A minibinder against sporulation protein YqfC

A tyrosine in the last strand of YqfC, the sporulation protein from Monoglobus, lay where a strand and a loop of an 80-residue binder converged. Structures and changes in binding all came from computation, not measurement.

Target sequence: MSKNKPSRKRDNQNNQPSLKEKLADAIDISKNVMLGVPLVTMVGDRELTIENYVGIIEYGEDIIRIKCKAVNVSITGKNLELKTMTDEFLYITGRFKCFSYEY

Starting binder: MSEEEEDLSLKLDAEKGTLTITFENFRGNKITFKPFPPFKEVLKKAGIENIDDEEYKELAKDYEDIIFEIFKKEMKKRKS

In silico complex, binder last:
């Protein structure tokens, strides 16, 4: 929490703990306490597995939206398919364009 | 400033809080990841308040950079 970082050269007063450092610390702390969130595994831009999902909000050949505990997952692309759906995971294939976390 | 955004890029929609990964030529290996904490929650936990639009944009970019670094680190961790 000290001050006086000589390596800093900004017109502003950036001698104190930077907002970026505060951001990084907050991200790190939040990551360590996240439980029950979806776990996503991708193999290239063609295969995707999601664990710990809640349900399917929307699906089509161009978009699949998935409800999860604290976030929704949106996948867009072409020829999207739900190849496997069990209580534990979803297995999706296609040509992925975008993957989004929607809070 | 990014190294080489050949196969994917990461973008925060700071207004909606949506975090998007776009694939343009991704032929990479298998990657596994979990959600990152939302930008707005991170700001709140960090105690960052009463900032103007320029500071908000700078923090959004900092968030993107931090998340992207974490994501790249996860890509290097090949767990069998």
């Amino acid at each position: 929490m000290s001050k006086n970082k000589p390596s800093r050269k900004r017109d502003n007063q950036n001698n104190q703990p930077s907002l970026k450092e505060k951001l990084a610390d907050a991200i790190d702390i939040s990551k360590n306490v996240m439980l029950g969130v979806p776990l996503v595994t991708m193999v290239g831009d063609r295969e995707l597995t999601i664990e710990n999902y809640v349900g399917i909000i929307e699906y089509g050949e161009d978009i699949i939206r998935i409800k999860c505990k604290a976030v929704n997952v949106s996948i867009t692309g072409k020829n999207l398919e739900l190849k496997t759906m069990t209580d534990e995971f979803l297995y999706i294939t296609g040509r992925f364009k975008c993957f989004s976390y929607e809070y | 400033m990014s190294e080489e955004e050949e196969d994917l890029s990461l973008k925060l929609d700071a207004e909606k809080g949506t975090l998007t990964i776009t694939f343009e030529n991704f032929r990479g290996n298998k990657i596994t990841f979990k959600p990152f904490p939302p930008f707005k929650e991170v700001l709140k936990k960090a105690g960052i308040e009463n900032i103007d639009d320029e500071e908000y944009k700078e923090l959004a970019k900092d968030y993107e950079d931090i998340i992207f670094e974490i994501f790249k680190k996860e890509m290097k961790k090949r767990k069998s």

That residue was the target's Tyr101. The binder's second strand paired with target residues 97 to 101, its third strand paired with Val40 and Met42, and its helices covered the target helix bearing Leu23 and Ile27. Each design was compared with the reference, the best one so far.

1. With isoleucine in place of Leu19, leucine in place of Ile31 and leucine in place of Ile66, predicted binding was better. Leu66 kept the target's Ala24 and Ile27 and added Lys20 and Leu23, plausibly covering that helix more fully. Both strand substitutions kept their backbone hydrogen bonds, though Ile19's side chain moved from target Tyr101 to Tyr103 and Leu31's left Met42. Their separate effects were unknown, and all three entered the reference.

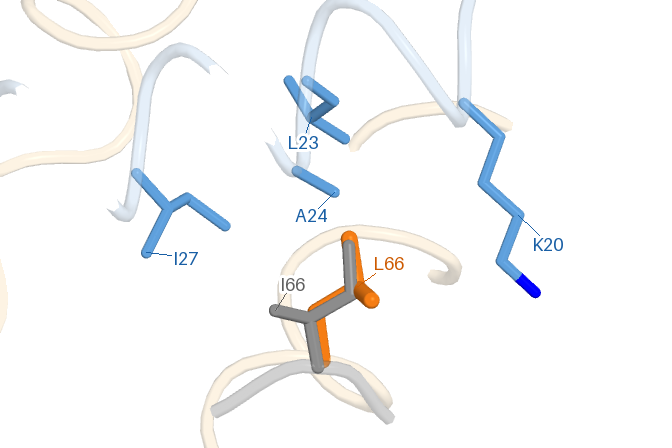
Leucine in place of Ile66 beside target Lys20, Leu23, Ala24 and Ile27, with the old side chain gray, the new one orange and target residues blue. Dashes in these pictures mark polar contacts in a single prediction; a bond that most other predictions lack is treated as absent in the text.

2. Swapped into the reference, valine in place of Lys30 and lysine in place of Thr32 did not appreciably alter modelled binding. Position 30 traded the target's Thr41 for Val43. Lys32 still touched target Leu39 but lost the hydrogen bond to Thr41, suggesting that this bond was dispensable. The reference stood.

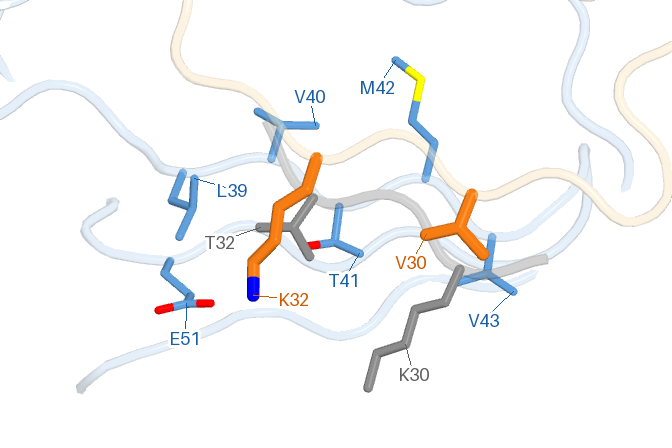
Valine in place of Lys30 and lysine in place of Thr32, near target Leu39, Thr41 and Val43.

3. Threonine in place of Asn29, leucine in place of Phe39 and leucine in place of Ala46 were predicted to make a far poorer binder. Thr29 kept the backbone bond to target Gly44, while Leu39 and Leu46 newly reached target Leu23 and Ala26, respectively. However, the binder's Pro37 lost target Ile27, and contacts with both tyrosines thinned. Repacking around the first helix may have displaced the neighboring loop.

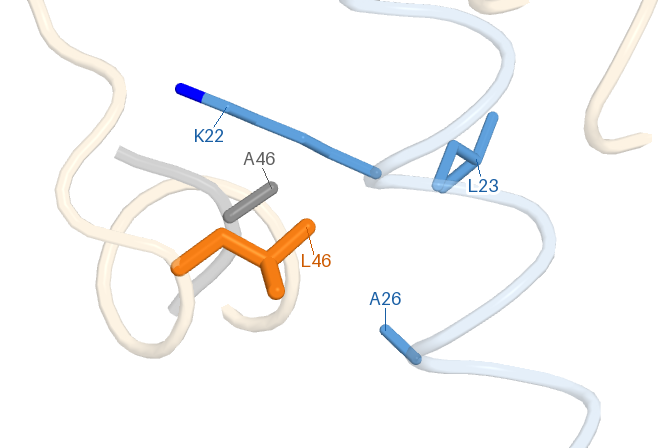
Leucine in place of Ala46, with target Lys22, Leu23 and Ala26.

4. The design with isoleucine in place of Val42 and serine in place of Asp62 was computed to bind much more weakly. Ile42, though larger, lost the target's Leu23. Ser62 only grazed target Lys20, where aspartate had offered a complementary charge, and the binder's Pro37 again left Ile27. Either substitution could have spoiled the fit to the target helix.

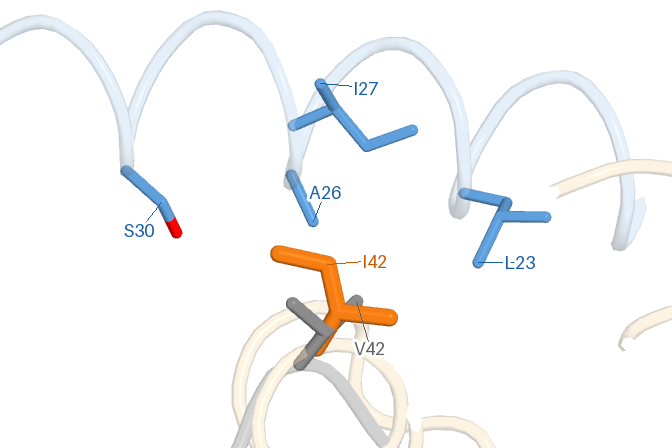
Isoleucine in place of Val42, with target Leu23, Ala26, Ile27 and Ser30.

5. With glutamine in place of Lys34, methionine in place of Phe36 and asparagine in place of Phe39, the binder was expected to bind far less tightly. No reliable complex emerged. Lys34 had lain against target Val37 and Leu39, and Phe36 against Tyr101. Phe39 had no stable target contact, so it may have supported the binder's own fold.

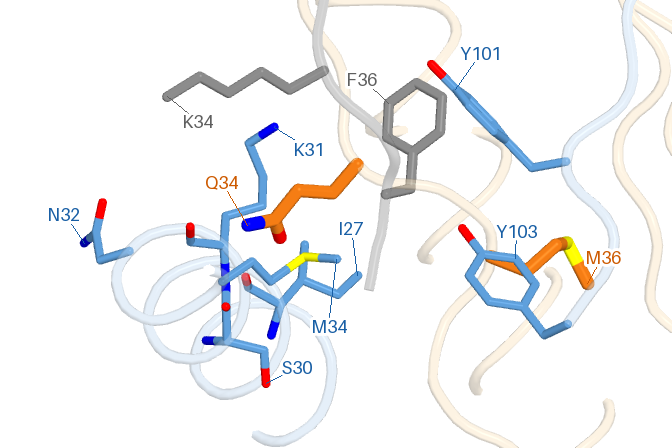
Glutamine in place of Lys34 and methionine in place of Phe36, laid onto the earlier design's pose near target Met34, Tyr101 and Tyr103.

6. When leucine went in place of Phe33, proline in place of Phe36 and alanine in place of Lys45, predicted affinity rose. Leu33 kept target Tyr101 and the backbone bond to Val40, while the binder's Ile21 and Leu31 picked up Phe99 and Met42, which the ring had touched. Pro36 preserved its predecessor's contacts with target Tyr101 and Tyr103 and may have stiffened the loop. Ala45 merely brushed target Ala26. The three were carried forward together.

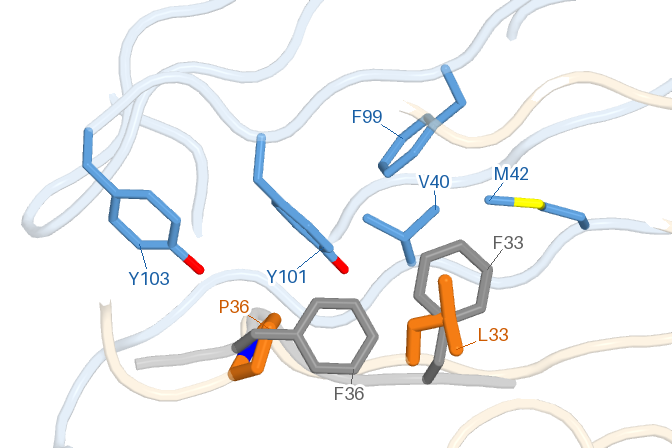
Leucine in place of Phe33 and proline in place of Phe36, with target Val40, Met42, Phe99, Tyr101 and Tyr103.

7. With leucine in place of Ile21, histidine in place of Phe26 and isoleucine in place of Pro35, predicted binding was far worse. Leu21 and His26 retained their target partners, Phe99 and Gly44. Ile35 gained a backbone bond to target Pro38 but gave up Val37 and Val71, and the binder's Leu33 lost Tyr101. Proline's compact ring may have suited this nonpolar patch better.

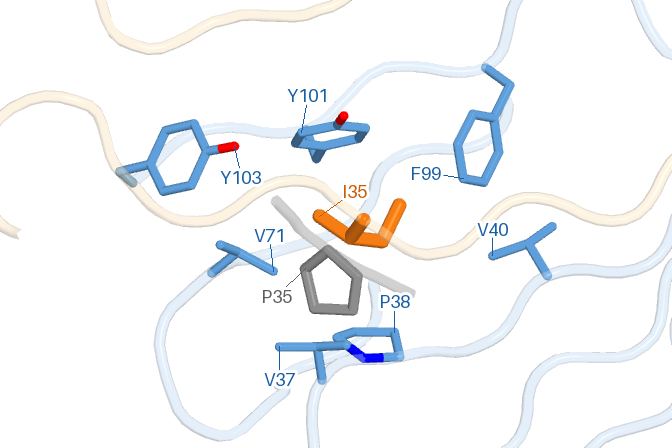
Isoleucine in place of Pro35, with target Val37, Pro38, Val71 and Tyr101.

8. Methionine in place of Phe26 and lysine in place of Asn29 boosted modelled binding. The flexible Met26 reached target Asp45 as well as Gly44. Lys29 kept the backbone bond to Gly44, and its charge might have complemented Asp45, although no salt bridge appeared. Neither was tested alone, and the pair joined the reference.

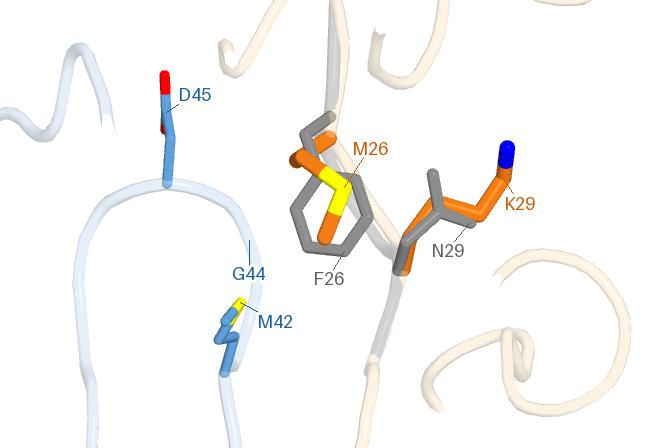
Methionine in place of Phe26 and lysine in place of Asn29, with target Met42, Gly44 and Asp45.

9. Valine in place of Lys30 and glutamine in place of Arg78 were predicted to leave binding essentially unchanged. Val30 again shifted from target Thr41 to Val43, from which Gln78 largely withdrew. Neither positive charge seemed necessary here, and the reference was retained.

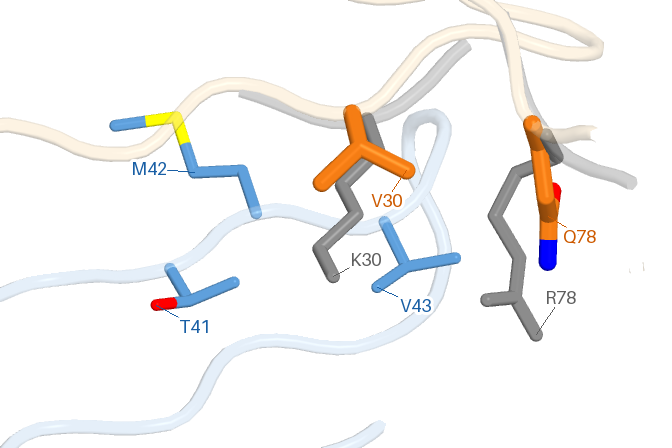
Valine in place of Lys30 and glutamine in place of Arg78, with target Thr41, Met42 and Val43.

10. The design with valine in place of Thr18, arginine in place of Phe23 and methionine in place of Ile70 bound far more weakly in the model. Phe23 had nestled among target Met42, Asp45, Phe96, Cys98 and Phe99, with a backbone bond to Lys97. Arg23 kept only Met42, so putting a charge in this largely hydrophobic pocket was the likeliest cause. Val18 and Met70 settled against target Glu102 and Lys31 without making up the loss.

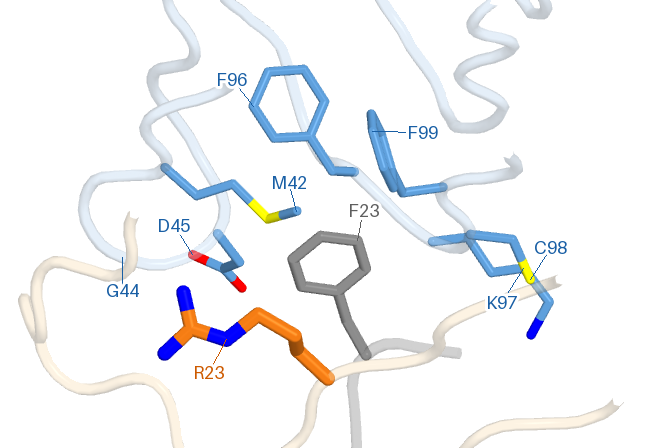
Arginine in place of Phe23, with target Met42, Asp45, Phe96, Lys97, Cys98 and Phe99.

11. With leucine in place of Ile21, valine in place of Lys30 and glutamine in place of Glu74, the binder was expected to bind about as tightly. Leu21 reproduced both the backbone and side-chain contacts with target Phe99, Val30 behaved as before, and position 74 stayed clear of the target. None was adopted, but the result pointed to His26 or Ile35 as the trouble in design 7.

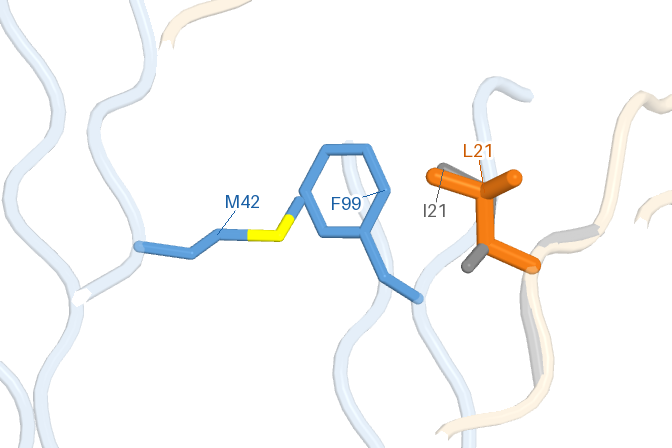
Leucine in place of Ile21, with target Met42 and Phe99.

12. When alanine went in place of Gly17, arginine in place of Lys34 and tyrosine in place of Arg78, predicted affinity fell sharply. Ala17 gained contact and a backbone bond with target Tyr103, but Arg34 lost Val37, Tyr78 left Val43 and the binder's Leu31 slipped off Met42. These modest shifts did not clearly explain so large a fall.

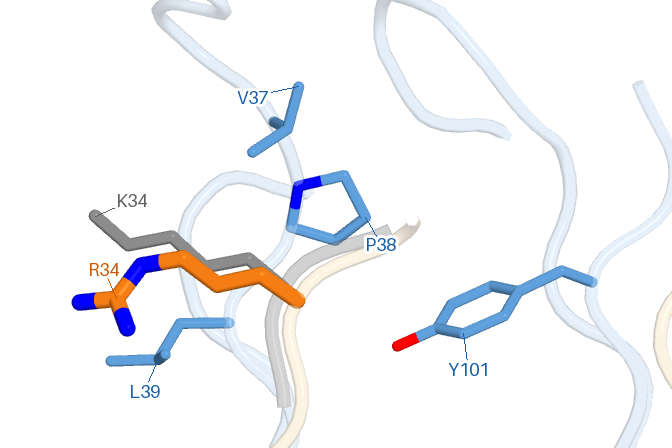
Arginine in place of Lys34, with target Val37, Pro38, Leu39 and Tyr101.

13. With asparagine in place of Ile19, serine in place of Thr22 and proline in place of Tyr63, computed binding was far worse. The binder could not be placed with confidence. The original side chains had met target Tyr103, Cys98 and Ile27, respectively. Besides removing nonpolar surface, the substitutions put a proline in the second helix, which probably disrupted it.

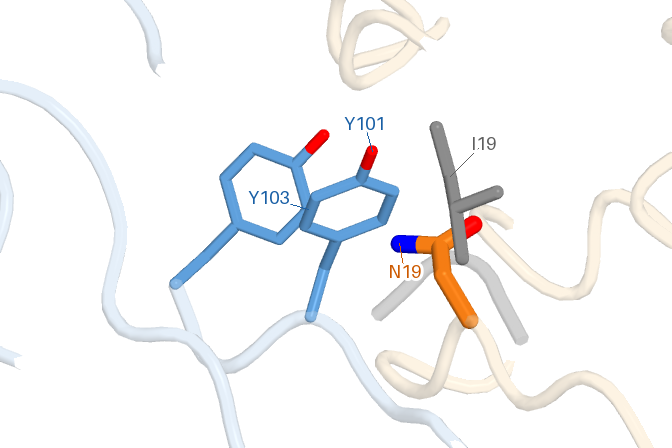
Asparagine in place of Ile19, with target Tyr101 and Tyr103.

14. Isoleucine in place of Leu31, glutamate in place of Pro37 and aspartate in place of Leu59 severely impaired modelled binding. The pose was again uncertain. Ile31 had been accommodated in the starting design, which cast suspicion on the acids. Pro37 had sat among target Ile27, Ser30, Lys31 and Met34, and Leu59 against target Leu19 and Leu23, surfaces where a carboxylate would be costly to bury.

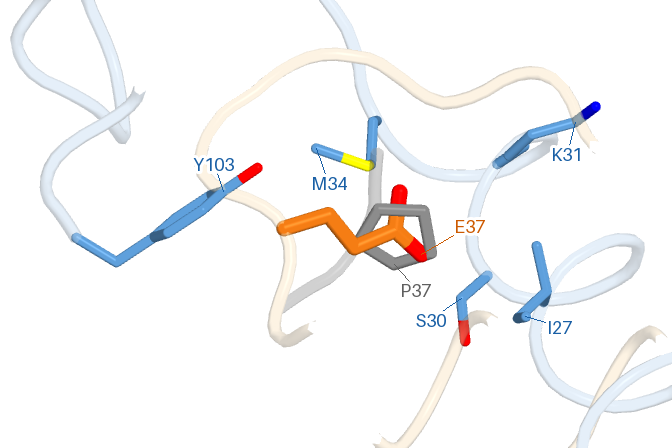
Glutamate in place of Pro37, laid onto the earlier design's pose beside target Ile27, Ser30, Lys31 and Met34.

15. Glutamate in place of Pro36, arginine in place of Pro38 and leucine in place of Ile48 were predicted to give a much poorer binder. Glu36 formed a salt bridge with target Lys31 but left Tyr101. Arg38 still touched target Tyr103, while Leu48 lost Leu23. The new ion pair apparently could not offset reduced nonpolar contact or a looser loop.

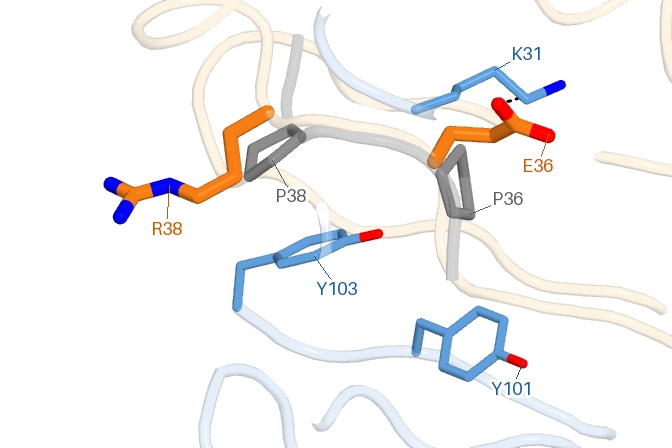
Glutamate in place of Pro36 and arginine in place of Pro38, with target Lys31, Tyr101 and Tyr103.

16. The design with isoleucine in place of Gly17 and threonine in place of Ala45 was computed to bind much more weakly. Ile17 added a backbone bond to target Tyr103, and Thr45 met target Ala26 and Ile29 and hydrogen-bonded to Ser30. These gains left the result unexplained. Design 12 had also replaced Gly17, so the binder may have needed glycine's backbone freedom there.

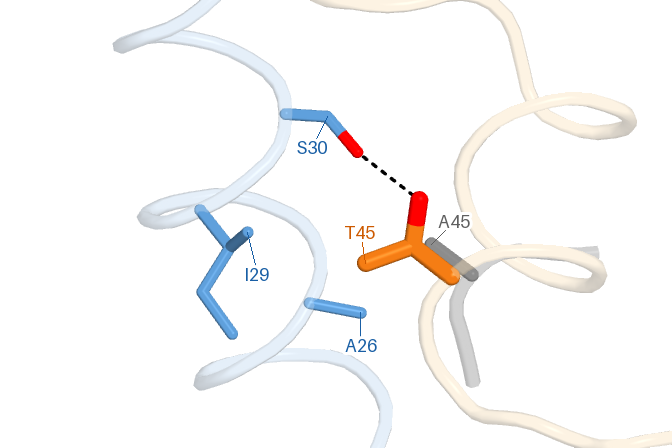
Threonine in place of Ala45, with target Ala26, Ile29 and Ser30.

17. With asparagine in place of Ile19, phenylalanine in place of Glu55 and lysine in place of Leu59, the binder was expected to bind far less tightly. Asn19 kept the backbone bond to target Tyr101 but lost Tyr103. Phe55 reached the target's Leu19, while Lys59 brought a charge to that leucine and Leu23. As in designs 13 and 14, polar residues at binder positions 19 and 59 seemed ill suited to their hydrophobic partners.

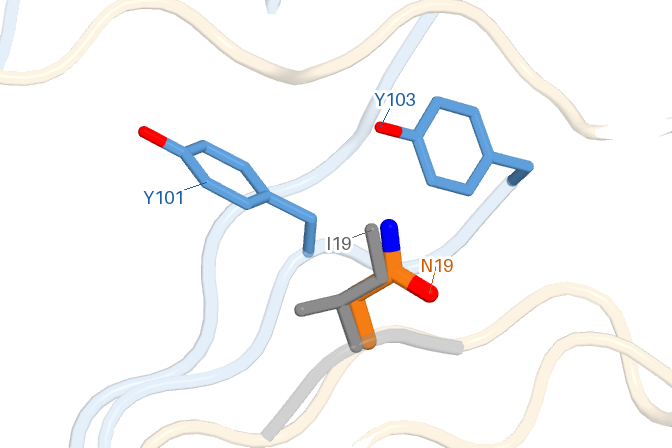
Asparagine in place of Ile19, with target Tyr101 and Tyr103.

The best overall was design 8, which combined the substitutions of designs 1, 6 and 8. It had a confidently modelled interface and was predicted to bind far better than the starting binder.

Final binder: MSEEEEDLSLKLDAEKGTITITFENMRGKKLTLKPPPPFKEVLKAAGIENIDDEEYKELAKDYEDLIFEIFKKEMKKRKS

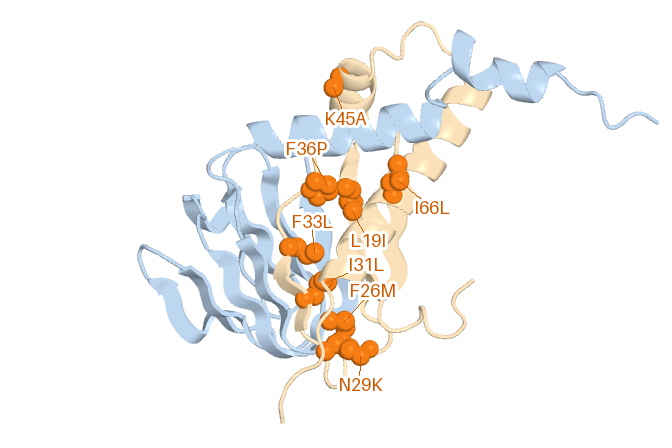
The whole final complex, with the target pale blue, the binder pale orange and side chains that differ from the start as orange spheres.

The predictions favored backbone pairing with both target strands, backed by hydrophobic side chains: isoleucine at binder position 19, isoleucine or leucine at 21, phenylalanine in the pocket at 23, and leucines at 31 and 33. They favored Met26 and Lys29 by the target's Gly44 loop, and prolines at 35 to 38 beside its tyrosines and Ile27. The target helix was best covered by the binder's Val42, Ile48, Leu59, Tyr63 and Leu66, with Asp62 near target Lys20. Binder positions 30, 32 and 74 tolerated change.

Most of these preferences were inferred from grouped substitutions. With that caution, the predictions argued against polar or charged residues at binder positions 19, 23, 37 and 59, proline within the second helix, and replacing Gly17, Lys34 or Phe39. An added hydrogen bond or salt bridge did not by itself signal better predicted binding.